# Fitting a minibinder to a gamma carbonic anhydrase family protein

This site on a bacterial gamma carbonic anhydrase family protein sets leucines and a methionine among arginines and other polar residues. Covering nonpolar surface is generally rewarding, but stripping water from a charge is costly, and a binder here faces both at once.

Target sequence: MIRTLGDKSPKIDPTAFVSEFAYVVGDVELGPHSSIWPGAIIRADSGKIQIGAGSNVQDNSVLHADADARIGDNVTIGHGVVCHARLIGNGSLIGNGATLNDGVILGESCLVAAGSTIVDNSEFIHKSLIRGTPAKVIGKIRSRHSELMQRAAASYVNRIATYNSSDLGHTSTSVT

Starting binder, a helical protein of 66 residues: DEDLEFFITFLQNLEPEFKKKLAEALNKRGYKVDISSLKAIAKSMAKLAETDPKFLKDFFKVFDEQ

In silico complex, binder last:
């Protein structure tokens, strides 16, 4: 379901996929080949939420922030993530069940372990391997690791066609 | 070891059914991934990534095919 909040309506690239059971409301921008999966909630009522090309927001994840927020290109946001981050850099992977609290900044090609909790206003440089409750850097992301993360994001781009052909996306509203 | 920590973390984030398909496909290539549980899959893949220099390359190929 894609909804307007006041005078702010989501702007969704024609190649993006939004599940019929997702909820996208307010000043949201979805880039080319981005995808929003069943049960995901994207609520932009305090600022603009931008989601870059090829990024996926998986099942039952929540994106909300108290200000403008940017999810970069080819980002994977796993299942059941609660995300209030301000910035997630390109190519990053957010593990299932992670919580990113308000004001979090992640650089490019970071990996956040499943179930991790990133405390508010934390900042992590590019290519950080992050784990824990509270989360800390436990290693570096190497080129071989970022290649796997990029292919994981690409697998969700490839799934868009199957879900569209099965009529599992949102129904566009026409004024004509 | 950063490779081991990466693999354990990365594999925890993959969908369980996809993770099993990857393990089965790797075993068709002659690897010895323990498919008895999701934790065993992750642990044996991490050990292979540490000890077999071709494993990550073959993992890439198998991943693309899924």
């Amino acid at each position: 379901m894609i909804r307007t909040l006041g005078d702010k309506s989501p702007k969704i690239d024609p190649t993006a996929f939004v599940s019929e059971f997702a909820y996208v409301v307010g000043d949201v921008e979805l880039g080319p080949h981005s995808s929003i999966w069943p049960g995901a909630i994207i609520r932009a009522d305090s600022g603009k939420i931008q989601i870059g090309a090829g990024s996926n927001v998986q099942d039952n994840s929540v994106l909300h922030a108290d200000a403008d927020a940017r999810i970069g290109d080819n980002v994977t946001i796993g299942h059941g993530v609660v995300c209030h981050a301000r910035l997630i850099g390109n190519g990053s992977l957010i593990g299932n069940g992670a919580t990113l609290n308000d004001g979090v900044i992640l650089g490019e090609s970071c990996l956040v372990a499943a179930g991790s909790t990133i405390v508010d206003n934390s900042e992590f440089i590019h290519k950080s391997l992050i784990r824990g409750t509270p989360a800390k850097v436990i290693g570096k992301i190497r080129s071989r690791h970022s290649e796997l993360m990029q292919r994981a994001a690409a697998s969700y781009v490839n799934r868009i066609a199957t879900y569209n052909s099965s009529d599992l996306g949102h129904t566009s509203t026409s004024v004509t | 070891d950063e490779d081991l920590e990466f693999f354990i973390t990365f594999l925890q984030n993959l969908e369980p059914e996809f993770k099993k398909k990857l393990a089965e496909a790797l075993n068709k290539r002659g690897y010895k991934v323990d498919i008895s549980s999701l934790k065993a899959i992750a642990k044996s893949m991490a050990k292979l990534a540490e000890t077999d220099p071709k494993f990550l390359k073959d993992f890439f190929k198998v991943f693309d095919e899924q």

All structures and binding changes here are computed predictions, not laboratory measurements. Each candidate is built from the best design so far and compared with it.

## The central patch and the scaffold behind it

Problem: What does Phe6Tyr do in the binder's first helix?

Solution: It is computed to be unfavorable, so Phe6 stays. Phenylalanine lies against target Leu111, Ile141, His145, Leu148 and Met149. Tyrosine adds a hydrogen bond to the His145 backbone but loses Met149, suggesting that its hydroxyl fits this largely nonpolar patch poorly.

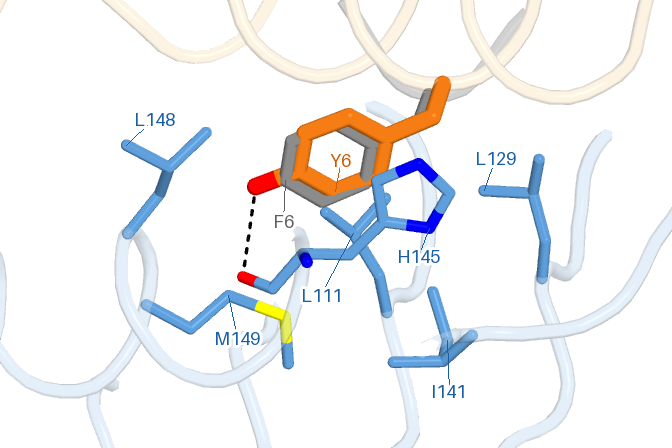
Phe6Tyr, with the old side chain gray, the new one orange, and target residues including Leu111, His145 and Met149 blue. In every panel, a dashed line is a polar contact in that particular model; only those that persist from model to model count as bonds in the text.

Problem: How does Phe60Val fare in binder helix 4?

Solution: It is computed to be neutral and is not kept. The ring touches target Glu147, Leu148 and Arg151, while valine reaches only Leu148. A large aromatic group seems dispensable here.

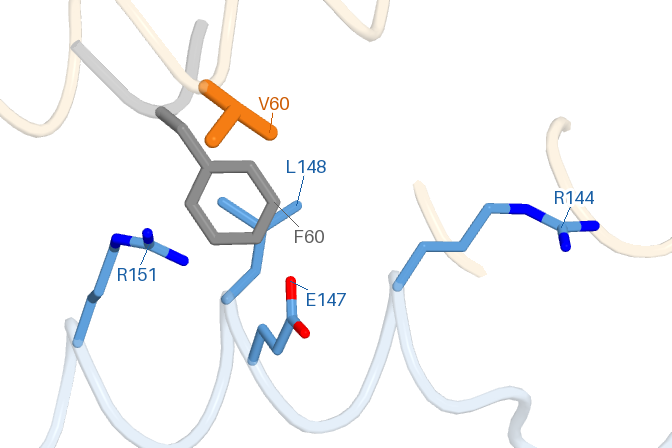
Phe60Val beside target Glu147, Leu148 and Arg151.

Problem: What follows from reversing a charge in helix 4 with Lys54Asp?

Solution: The reversal is computed to be favorable and is carried forward. Neither residue has a steady target contact, and binder Phe6 and Phe59 lose touch with target Leu148. The contacts do not explain the gain, though added negative charge may suit an arginine-rich site.

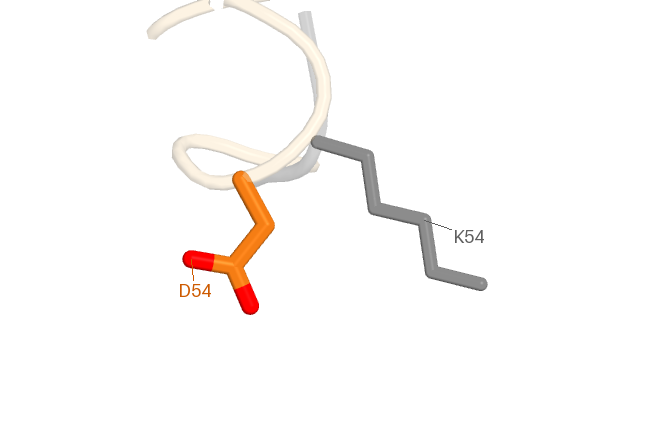
Lys54Asp, with the old binder laid onto the new pose and no target residue close enough to draw.

Problem: What happens when Phe10Leu, Ile35Glu, Leu38Ile and Phe60Leu come together?

Solution: The set is computed to be favorable, and all four are kept. In helix 1, Leu10 retains target Leu148 but gives up Leu93, Met149 and Ala152. Binder Leu60 still meets target Glu147 and Arg151, while positions 35 (a loop) and 38 (helix 3) stay off the interface. Binder Glu2 gains contacts with target Leu129, Gly139 and Lys140. No single mutation can be credited.

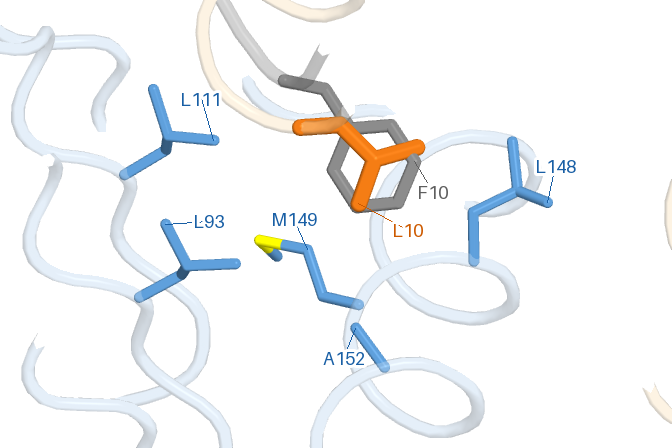
Phe10Leu near target Leu93, Leu148, Met149 and Ala152.

Problem: How do Glu2Gln, Phe6Val, Ala49Arg and Leu56Val combine?

Solution: Computed to be unfavorable, this candidate is dropped. Binder Gln2 lacks the salt bridge to target Arg142, and both new valines lose target Leu148, with Val6 also leaving Leu111, Ile141 and Met149. Arg49 in binder helix 3 brings a like charge near target Arg144. Thinner packing and poorer charge pairing may both contribute.

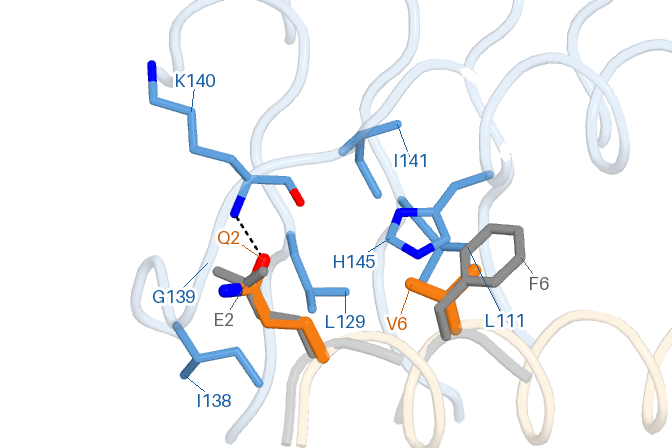
Glu2Gln and Phe6Val near target Leu111, Leu129, Lys140 and His145.

Problem: What does Leu22Phe do in binder helix 2?

Solution: The larger residue is computed to be favorable and is retained. Neither side chain steadily touches the target, but hydrogen bonds involving backbone appear between binder Asn13 and target Tyr156, and between binder Leu60 and target Arg151. The ring may adjust how the helices sit.

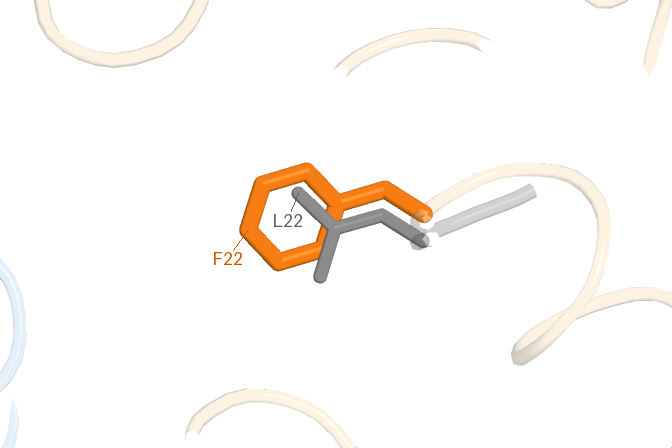
Leu22Phe, with no target residue near enough to show.

## The polar rim and the outer surface

Problem: What comes of Asn13Phe, Phe22Ala, Leu60Ile and Asp64Asn?

Solution: They are computed to be strongly unfavorable and are discarded. Binder Phe13 trades hydrogen bonds with target Gln58 and Tyr156 for packing around Gln58, Thr76 and Leu93. Binder Ile60 shifts to target Arg144 and Leu148, Asn64 loses the salt bridge to target Arg151, and Ala22 removes the recently added ring. The blame cannot be divided.

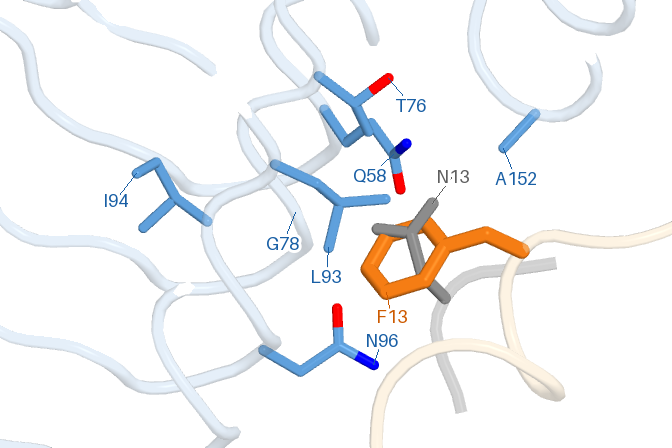
Asn13Phe among target Gln58, Thr76, Gly78 and Leu93.

Problem: How does Lys43Glu fare in binder helix 3?

Solution: This reversal is computed to be neutral, and Lys43 remains. Neither residue holds a target contact, so negative charge apparently does not help at every position.

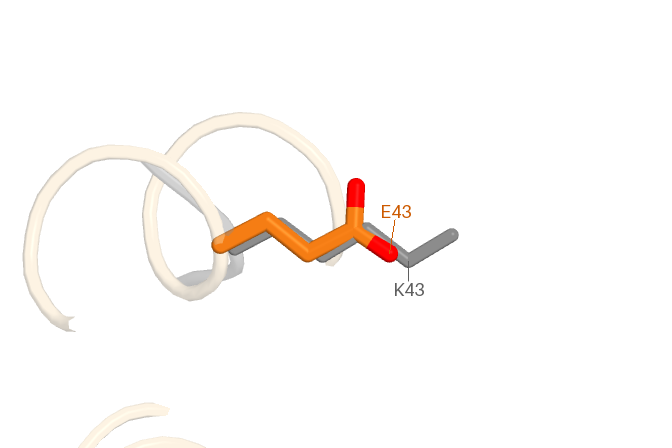
Lys43Glu, with no target residue within drawing range.

Problem: What is the effect of Glu2Val, Phe55Gln, Leu56Trp and Leu60Glu?

Solution: The combination is computed to be unfavorable and is set aside. Binder Val2 loses the bonds to target Lys140 and Arg142, and positions 55 and 56 in helix 4 let go of target Arg144. Binder Glu60 pairs with target Arg151 but also approaches Glu147, where repulsion may offset that attraction.

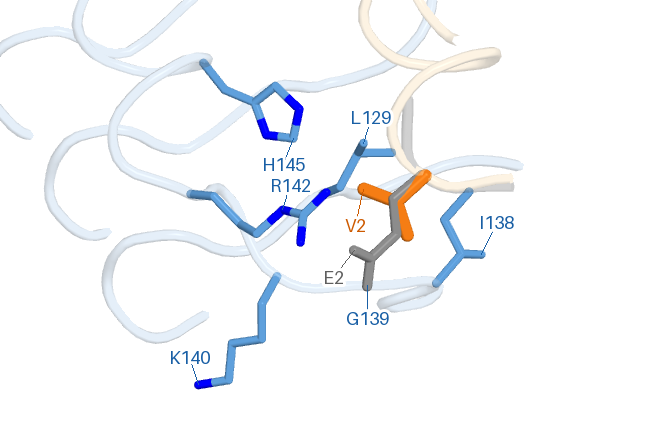
Glu2Val beside target Leu129, Lys140 and Arg142.

Problem: What does Glu65Gln change at the end of helix 4?

Solution: It is computed to make little difference and is not adopted. Neither side chain engages the target steadily.

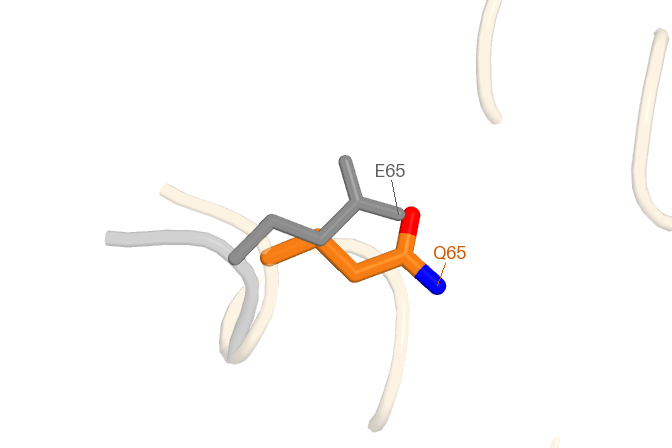
Glu65Gln, with no target residue close enough to appear.

Problem: What happens when Asp3Glu lengthens an acid in helix 1?

Solution: The computed effect is neutral, so Asp3 stays. Both acids form a salt bridge with target Arg144 and a hydrogen bond with His145, so either length seems to serve. Elsewhere, binder Glu15 gains a salt bridge as Glu2 loses one.

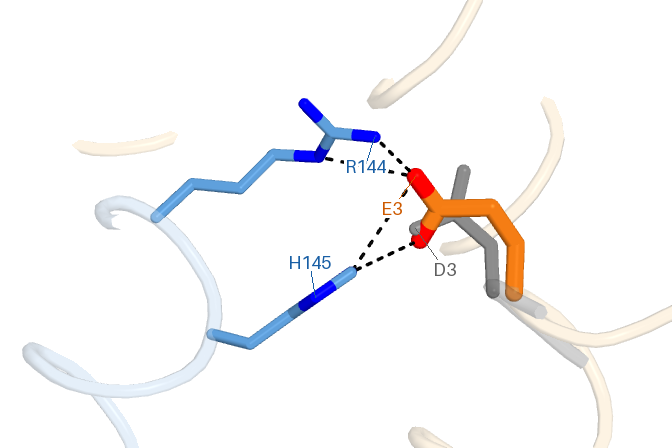
Asp3Glu with target Arg144 and His145.

Problem: And Glu5Asn, in the same helix?

Solution: This mutation is computed to be unfavorable and is rejected. Glutamate rests against target Ile138 and Arg131 and pairs with the arginine's charge. Asparagine offers only a hydrogen bond to Arg131, which suggests that charge, reach or both matter.

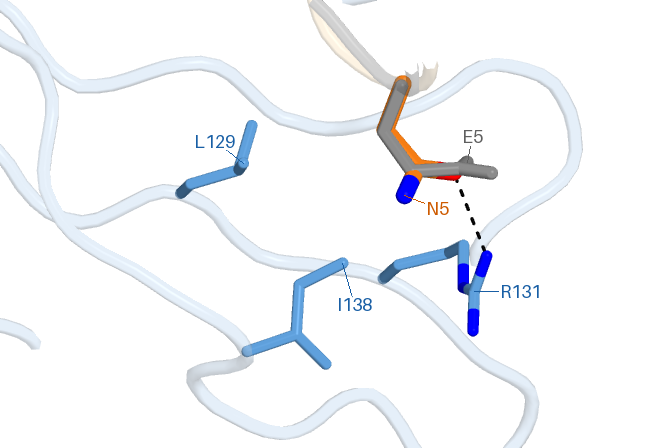
Glu5Asn near target Leu129, Arg131 and Ile138.

## Along the target helix and its neighboring strands

Problem: How does a candidate with Phe6Asp, Thr9Ile, Asn13Phe and Phe18Glu fare?

Solution: It is computed to be strongly unfavorable and goes no further. The binder shifts position, with Asp6 leaving target Leu111, Leu148 and Met149 to pair with Arg131. Binder Ile9 loses target Leu111, Phe13 forfeits asparagine's hydrogen bonds, and Glu18 pairs with target Arg151. The new salt bridges apparently cannot cover these losses.

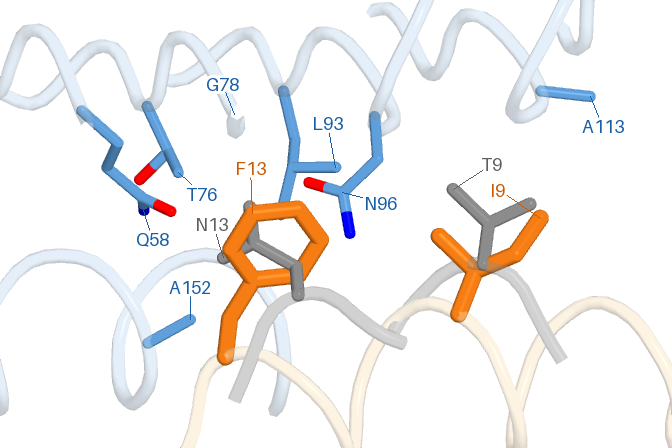
Asn13Phe and Thr9Ile near target Gln58, Thr76, Leu93 and Ala113.

Problem: What if Thr9Ile and Asn13Phe come with Glu15Thr and Phe63Ala instead?

Solution: This set too is computed to be strongly unfavorable and is dropped. Binder Ile9 keeps threonine's partners, but Phe13 again loses the hydrogen bond to target Gln58. Binder Thr15 loses its bond to target Tyr156, and Ala63 no longer reaches target Arg151. Every candidate with Phe13 fares badly, although none tests it alone.

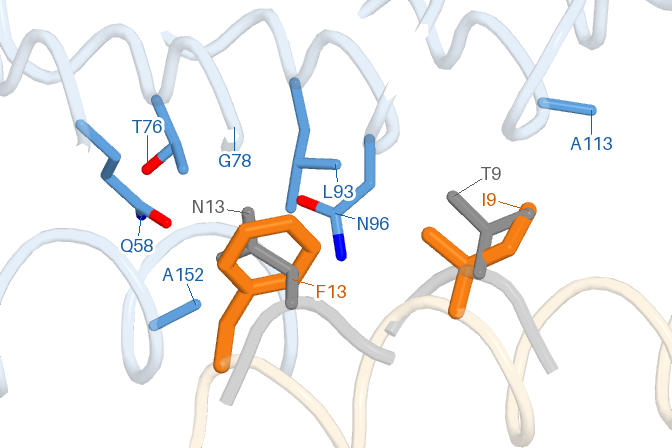
Asn13Phe and Thr9Ile beside target Gln58, Leu93, Ala113 and Ala152.

Problem: What does Glu15Asp do in the loop after binder helix 1?

Solution: The shorter acid is computed to be neutral and is not kept. It exchanges a hydrogen bond to target Tyr156 and packing against Arg159 for a salt bridge with Arg159, plausibly an even trade.

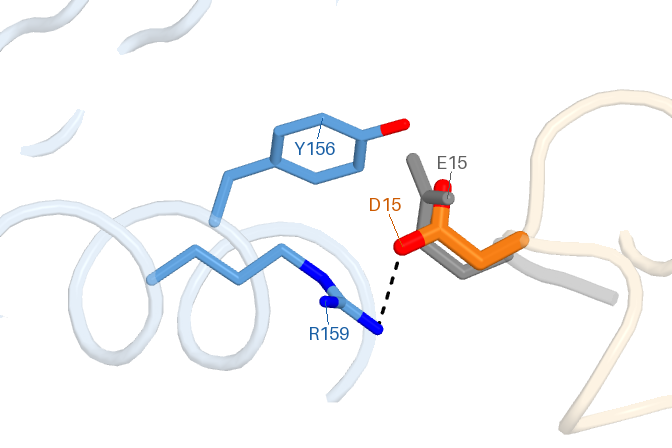
Glu15Asp with target Tyr156 and Arg159.

Problem: How does Leu60Asn fare in helix 4?

Solution: It is computed to be strongly unfavorable, so Leu60 stays. Leucine lies against target Glu147 and Arg151, whereas asparagine hydrogen-bonds to both and loses the Glu147 packing. Since phenylalanine, valine and leucine are all tolerated, this position probably favors nonpolar contact, and the new bonds may not repay the cost of dehydrating an amide.

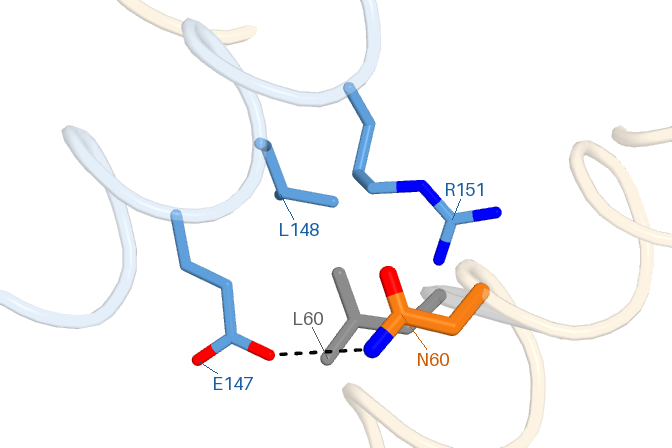
Leu60Asn beside target Glu147, Leu148 and Arg151.

Problem: What results from Phe6Tyr, Glu15Thr, Lys57Ser and Phe63Leu?

Solution: Together they are computed to be strongly unfavorable, and none is retained. Binder Tyr6 loses target Leu148 and Met149, Thr15 loses target Tyr156, and Leu63 loses target Arg151. Binder Ser57 only grazes target Glu147. Tyrosine was unfavorable alone in the starting design, but the other mutations may add to the damage.

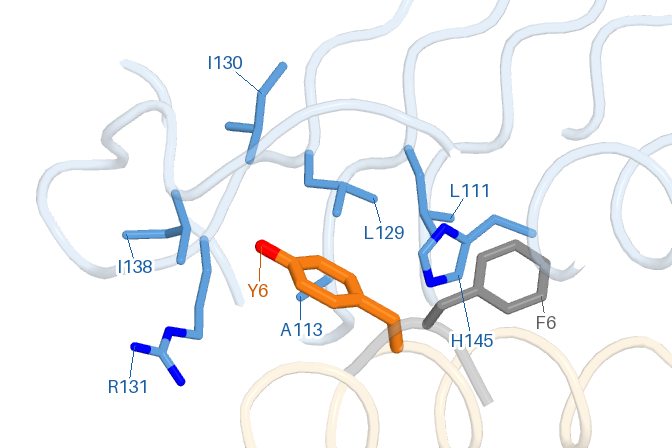
Phe6Tyr near target Leu111, Leu129, Arg131 and His145.

## The whole interface

The best design overall carries Phe10Leu, Leu22Phe, Ile35Glu, Leu38Ile, Lys54Asp and Phe60Leu. It is computed to be far more favorable than the start, and its interface is predicted with confidence.

Final sequence: DEDLEFFITLLQNLEPEFKKKFAEALNKRGYKVDESSIKAIAKSMAKLAETDPDFLKDFLKVFDEQ

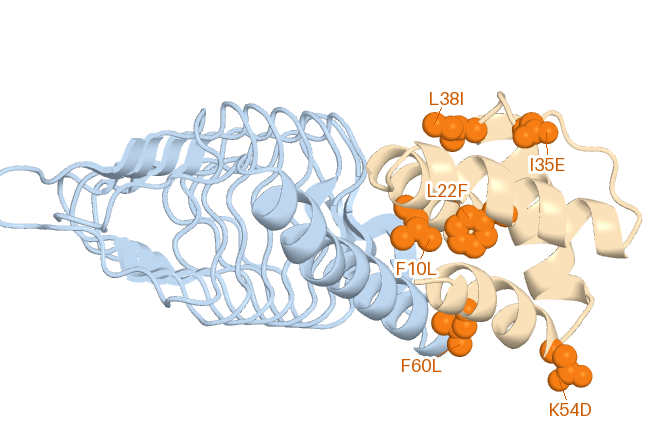
The final complex, with the target pale blue, the binder pale orange and side chains that differ from the start as orange spheres.

The predictions favor a nonpolar center. Binder Phe6 covers target Leu111, His145, Leu148 and Met149, with binder Phe7, Leu10 and Leu56 also gathered around Leu148. A nonpolar residue at binder position 60 lies along target Arg151, as does binder Phe63.

Around that center, the favored design places acids opposite target arginines: Glu2 with Arg142, either acid at position 3 with Arg144, Glu5 with Arg131, Glu17 with Arg159, and Asp64 with Arg151. It also keeps binder Asn13 and an acid at position 15 for polar bonds. Away from the interface, binder Phe22 and Asp54 each improve the prediction.

The predictions argue against tyrosine at binder position 6 and asparagine at 5 or 60. Less certainly, because these mutations come in groups, they discourage a small or charged residue at 6, phenylalanine at 13, and like charges beside target Arg144 or Glu147.